Researcher: A leucine just after the first methionine sits in the binding site of our target, a DUF1840 domain-containing protein from Betaproteobacteria.

The target sequence is: MLYKFKSRAAADLIMLEPQGRQILQIIGKTPGANGIVTAAQIPGAIAALEAAVLASEAQPPVAEGQEDEDEQGGGVEAVRLRQRAAPFIEMLRKSAAEEADVVWGV

The starting minibinder, 71 residues long, is: SDDENFARRAIKELSEEALEHGLSEDGIRYIVRQLVRNFYYLDGVSDRTIERIVDMLVRIIVRIVRIIRNQ

How do they meet?

Modeller: Every structure and binding effect here is a computed estimate, not a measurement. That leucine, target Leu2, forms a nonpolar patch with Ile14, Met15 and Leu16, covered by the binder's first two helices. The binder's following loop meets a target helix around Ala86. Each mutant is compared with the parent sequence, meaning the best design so far.

Researcher: Is binding enhanced by Leu35Tyr in the binder?

Modeller: No, it is predicted to be greatly diminished. Leu35, on helix 2, nestles against target Leu2, Ile14, Met15 and Leu16, whereas the mutant has no reliable placement. A large ring with a polar tip probably fits this patch poorly.

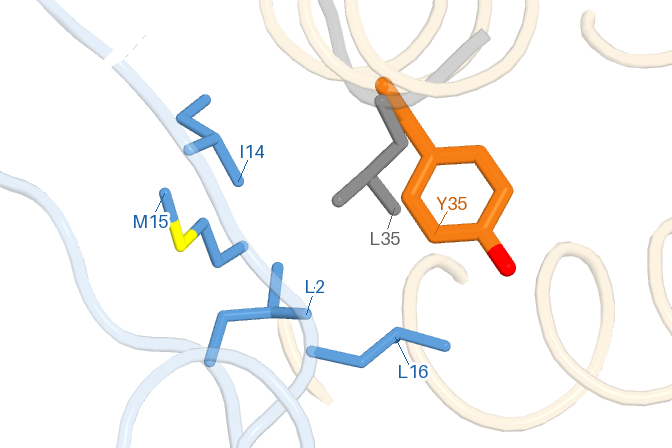
Leu35Tyr, with the old side chain gray, the new one orange, and target Leu2, Ile14, Met15 and Leu16 blue. These views use one predicted model apiece and draw its polar contacts as dashes; the discussion ignores those that don't recur across predictions.

Researcher: Summarise the binding consequence of Arg8Tyr.

Modeller: Essentially unaltered binding is predicted. Neither side chain at this helix 1 position keeps in touch with the target, which may explain the tolerance, although binder Arg9 loses its contact with target Leu16.

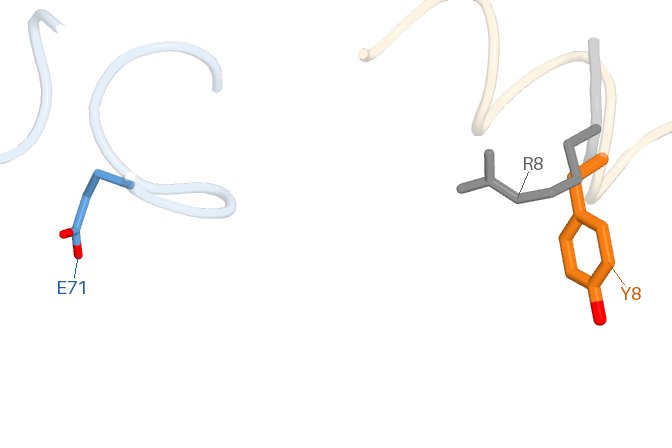
Arg8Tyr, shown with target Glu71.

Researcher: Does Leu14Glu make this a better binder?

Modeller: No, a far worse one in the prediction. Leu14, on helix 1, rests against target Leu2, and with glutamate no convincing complex emerges. Burying a charge against a leucine is probably costly.

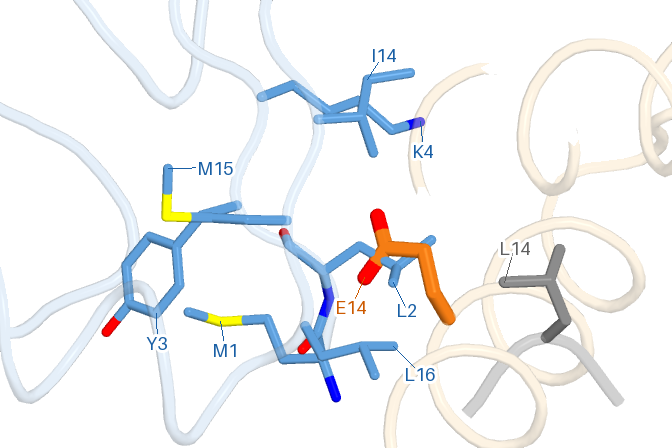
Leu14Glu overlaid on the parent's pose, with target residues including Leu2, Ile14 and Leu16.

Researcher: Evaluate Glu13Leu against the parent sequence.

Modeller: It is expected to underperform by a wide margin. Glu13, on helix 1, touches target Leu16 and Glu17 and hydrogen bonds to the latter's backbone, despite their like charges. Leucine removes that repulsion, yet the mutant's position becomes uncertain, suggesting that the polar side chain matters more.

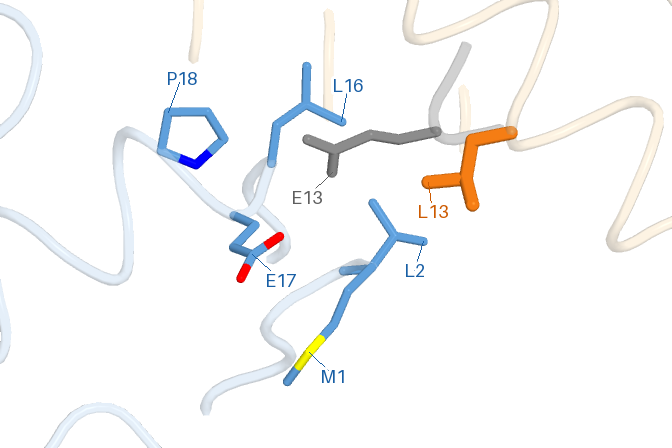
Glu13Leu, with target residues including Leu16, Glu17 and Pro18.

Researcher: After Phe39Tyr, does the binder attach better?

Modeller: No, it is modelled to attach about as before. Either ring, on helix 2, lies against target Arg84, so the added hydroxyl appears to contribute little.

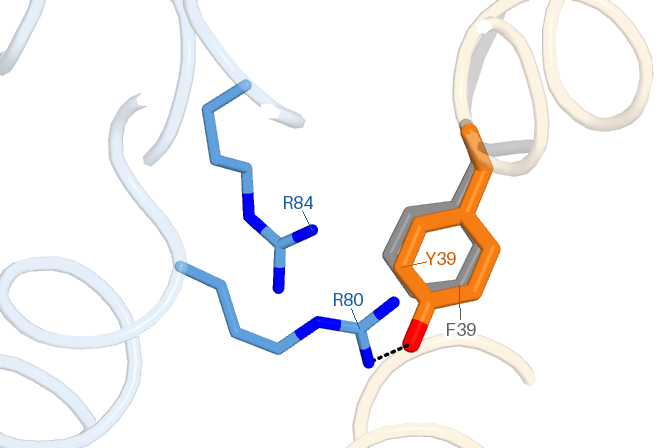
Phe39Tyr, shown with target Arg80 and Arg84.

Researcher: Would Ala10Lys strengthen the binder's grip?

Modeller: No, the predicted grip is much weaker. Ala10 tucks its methyl group from helix 1 against target Leu16, while the lysine mutant cannot be placed with confidence. There is probably too little room for a long, charged side chain.

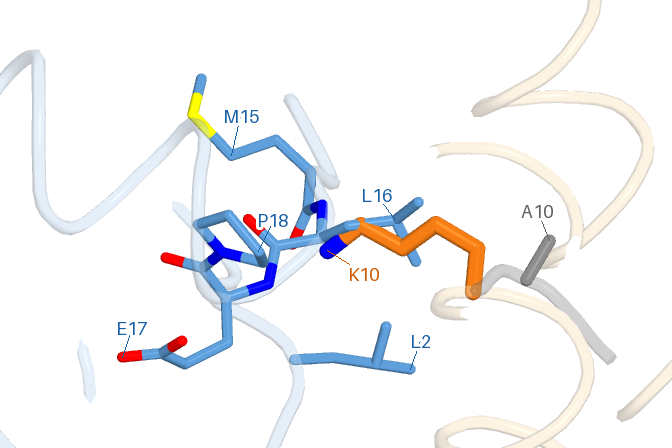
Ala10Lys overlaid on the parent's pose, with target residues including Leu2, Met15 and Leu16.

Researcher: Is binding enhanced by Tyr30Ile?

Modeller: No, it is predicted to be essentially unaltered. Tyr30, on helix 2, only grazes target Ile14, and isoleucine makes no lasting contact, so there seems little to lose.

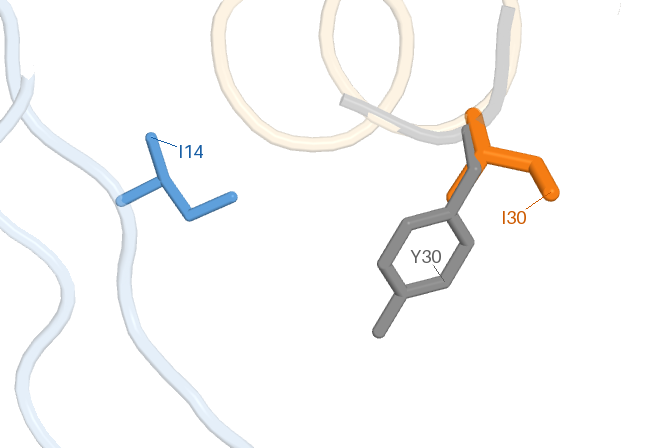
Tyr30Ile, shown with target Ile14.

Researcher: Summarise what Leu14Phe does to binding.

Modeller: Sharply reduced binding is predicted. Leucine's contact with target Leu2 gives way to an uncertain arrangement of the two chains. Phenylalanine is also nonpolar, so its bulk or flat shape is the likely problem.

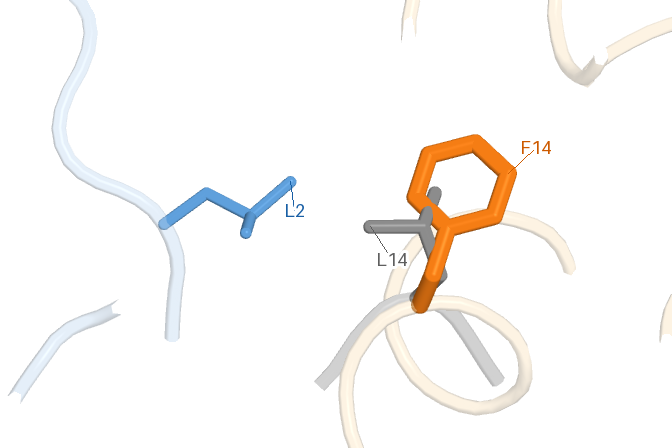
Leu14Phe, shown with target Leu2.

Researcher: Does Gln34Ile make this a better binder?

Modeller: Yes, it is predicted to, and this mutant becomes the parent sequence. Both residues, on helix 2, touch target Ile14, but isoleucine plausibly offers that strand residue a better nonpolar partner than an amide does. Binder Asn38 also gains contact with target Pro87.

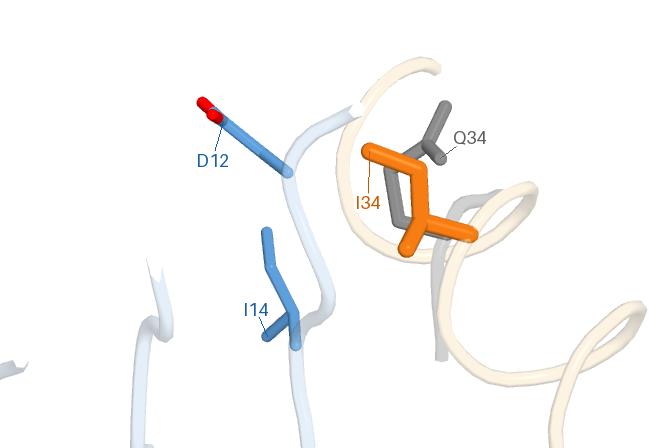
Gln34Ile, shown with target Asp12 and Ile14.

Researcher: Evaluate the binder replacements Asp2Glu and Glu17Asp together.

Modeller: The pair is expected to outperform the parent sequence by far, and both are carried forward. On helix 1, binder Glu2 keeps the salt bridges to target Arg80 and Arg84 and adds packing against Arg80. Binder Asp17, like the glutamate before it, touches target Leu2 and pairs with Lys4. Charge is conserved while reach changes, and this mutant alone cannot say which replacement matters.

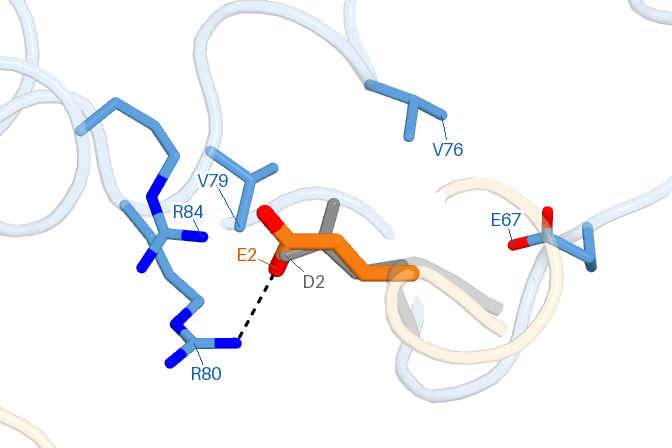
Asp2Glu, with target residues including Arg80 and Arg84.

Researcher: After Glu13Gln, does the binder attach better?

Modeller: No, it is modelled to attach far less well. Glutamine keeps the contacts with target Leu2 and Leu16 and the hydrogen bond to target Glu17's backbone, but stops packing against that residue. Binder Arg9 also loses target Pro18. Taken with the leucine result, this suggests a need for the carboxylate, though the contacts do not show why.

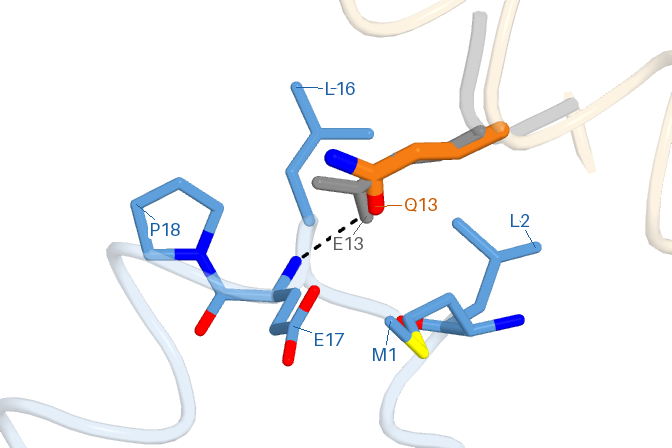
Glu13Gln, with target residues including Leu2, Leu16, Glu17 and Pro18.

Researcher: Would His21Arg with Leu35Met strengthen the grip?

Modeller: No, the predicted grip weakens greatly, and no dependable complex forms. In the parent sequence, His21 on helix 1 only brushes target Lys4, while Leu35 sits against target Ile14, Met15 and Leu16. Losing leucine's branched shape could be responsible, but so could placing arginine near a lysine.

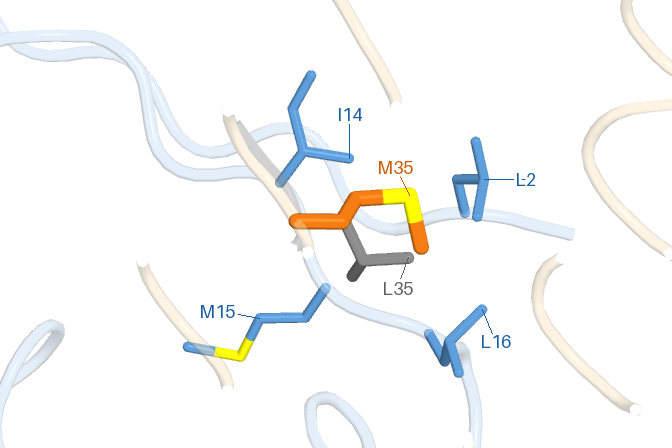
Leu35Met, shown with target Leu2, Ile14, Met15 and Leu16.

Researcher: Is binding enhanced by Asp17Gly?

Modeller: No, it is predicted to be greatly diminished. Glycine gives up both the packing with target Leu2 and the salt bridge to Lys4. Binder Ala10 and Glu13 lose target Leu16, and Glu13 also loses target Leu2, though it gains a hydrogen bond to target Met1's backbone. The aspartate probably helps hold helix 1 in position, and glycine may also loosen the helix itself.

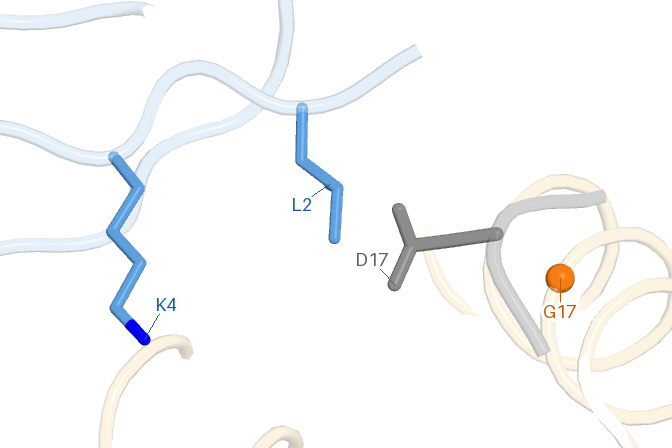
Asp17Gly, shown with target Leu2 and Lys4.

Researcher: Summarise the consequence of Ser1Phe with Asn5Tyr.

Modeller: Reduced binding is predicted. Neither original residue holds the target. Phe1, at the binder's tip, stays free too, Tyr5 on helix 1 just skims target Pro18, and binder Arg9 gains a salt bridge to target Glu17. These contacts do not explain the decline.

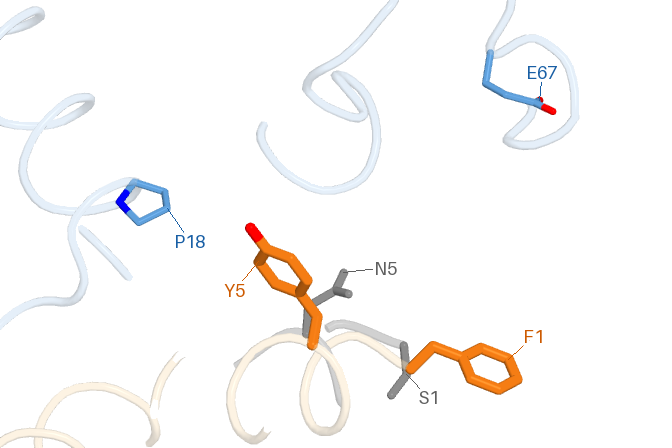
Ser1Phe and Asn5Tyr, shown with target Pro18 and Glu67.

Researcher: Does Leu14Gly make this a better binder?

Modeller: No, a far worse one is predicted, with no trustworthy placement. Glycine removes the side chain that meets target Leu2, probably leaving a gap and making the helix more flexible.

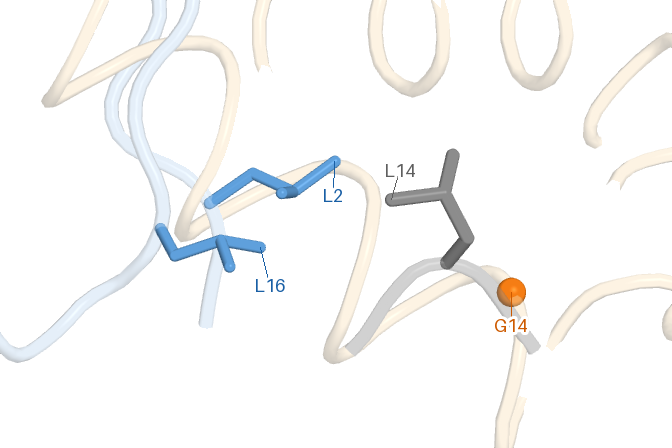
Leu14Gly overlaid on the parent's pose, with target Leu2 and Leu16.

Researcher: Evaluate Glu2Asp against the parent sequence.

Modeller: It is expected to roughly match it, and Glu2 stays. Aspartate loses the packing against target Arg80 but keeps the salt bridges to Arg80 and Arg84. Because this undoes half of the earlier acidic pair at no clear cost, Glu17Asp probably supplies most of that gain, perhaps because a shorter acid fits better beside target Leu2 and Lys4.

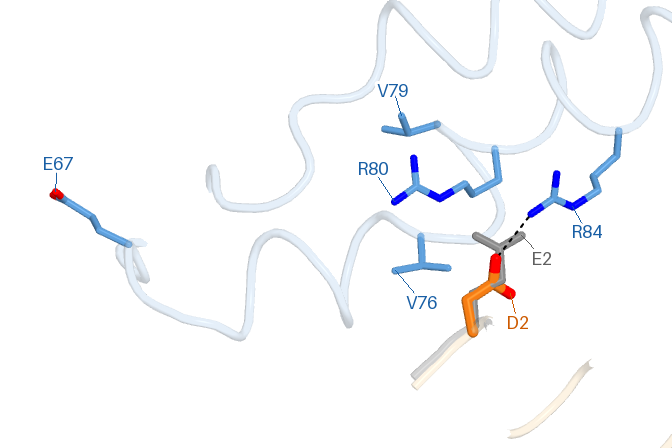
Glu2Asp, with target residues including Arg80 and Arg84.

Researcher: After Leu14Val, does the binder attach better?

Modeller: Yes, it is modelled to attach better, and valine joins the parent sequence. It still touches target Leu2, and binder Ile31 now reaches that residue too. A compact nonpolar side chain may let both helices close around Leu2, without glutamate's charge, phenylalanine's bulk or glycine's gap.

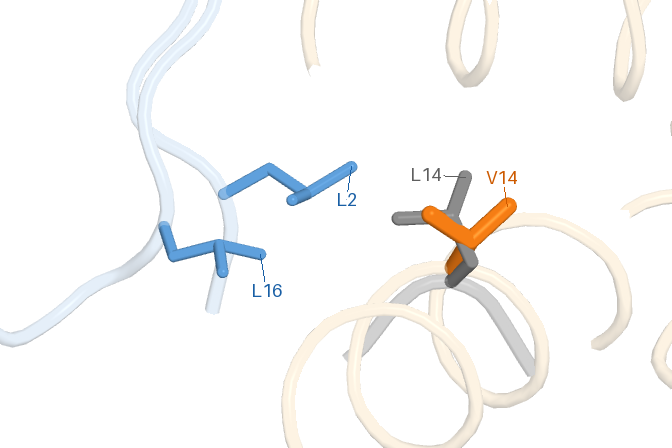
Leu14Val, shown with target Leu2 and Leu16.

Researcher: Would Ile34Leu strengthen the grip?

Modeller: No, predicted binding stays roughly where it is, and Ile34 is kept. Leucine retains target Ile14 and trades target Leu13 for Asp12. Binder Leu35 gains target Leu2 as binder Ile31 loses it, and binder Asn38 loses target Pro87. Either nonpolar shape seems adequate here.

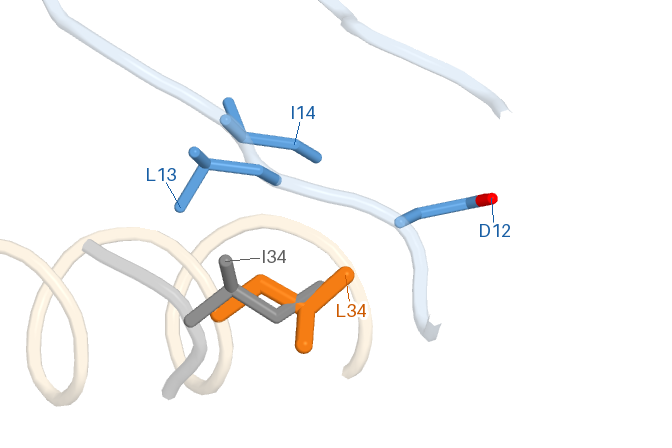
Ile34Leu, shown with target Asp12, Leu13 and Ile14.

Researcher: Which design ranks best overall?

Modeller: The one carrying Asp2Glu, Leu14Val, Glu17Asp and Gln34Ile. It is predicted to bind far better than the start, with a confidently modelled interface.

Its sequence is: SEDENFARRAIKEVSEDALEHGLSEDGIRYIVRILVRNFYYLDGVSDRTIERIVDMLVRIIVRIVRIIRNQ

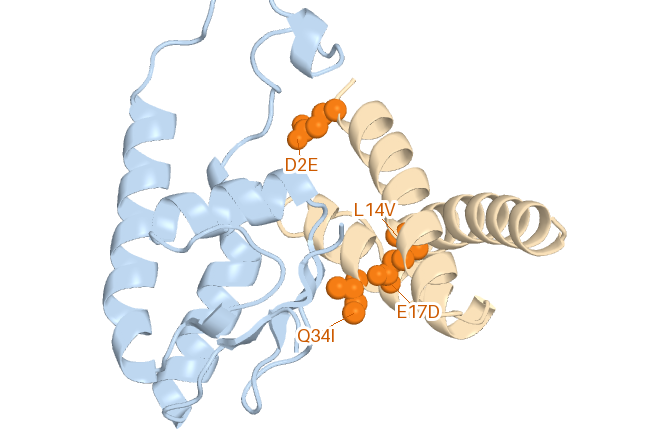
The whole final complex, with the target pale blue, the binder pale orange and side chains that differ from the start as orange spheres.

Researcher: What does this target want from a binder?

Modeller: The predictions favor closely fitted nonpolar side chains over target Leu2, Ile14, Met15 and Leu16. On the binder, that means alanine at 10, valine at 14, isoleucine or leucine at 34 and leucine at 35, with Ile31 alongside. They also favor two binder acids: Glu13, which hydrogen bonds to the target backbone, and the short Asp17, which pairs with target Lys4.

Near target Arg84, either acid serves at binder position 2, and either phenylalanine or tyrosine at 39. Binder Tyr41 and Leu42 cover the target helix around Ala86, though no mutant tests them. Binder positions 8 and 30 tolerate the replacements tried.

The predictions argue against a long, charged side chain at binder position 10, against charge or an aromatic ring at 14, and against tyrosine at 35. They also disfavor removing the charge at 13 or placing glycine at 14 or 17.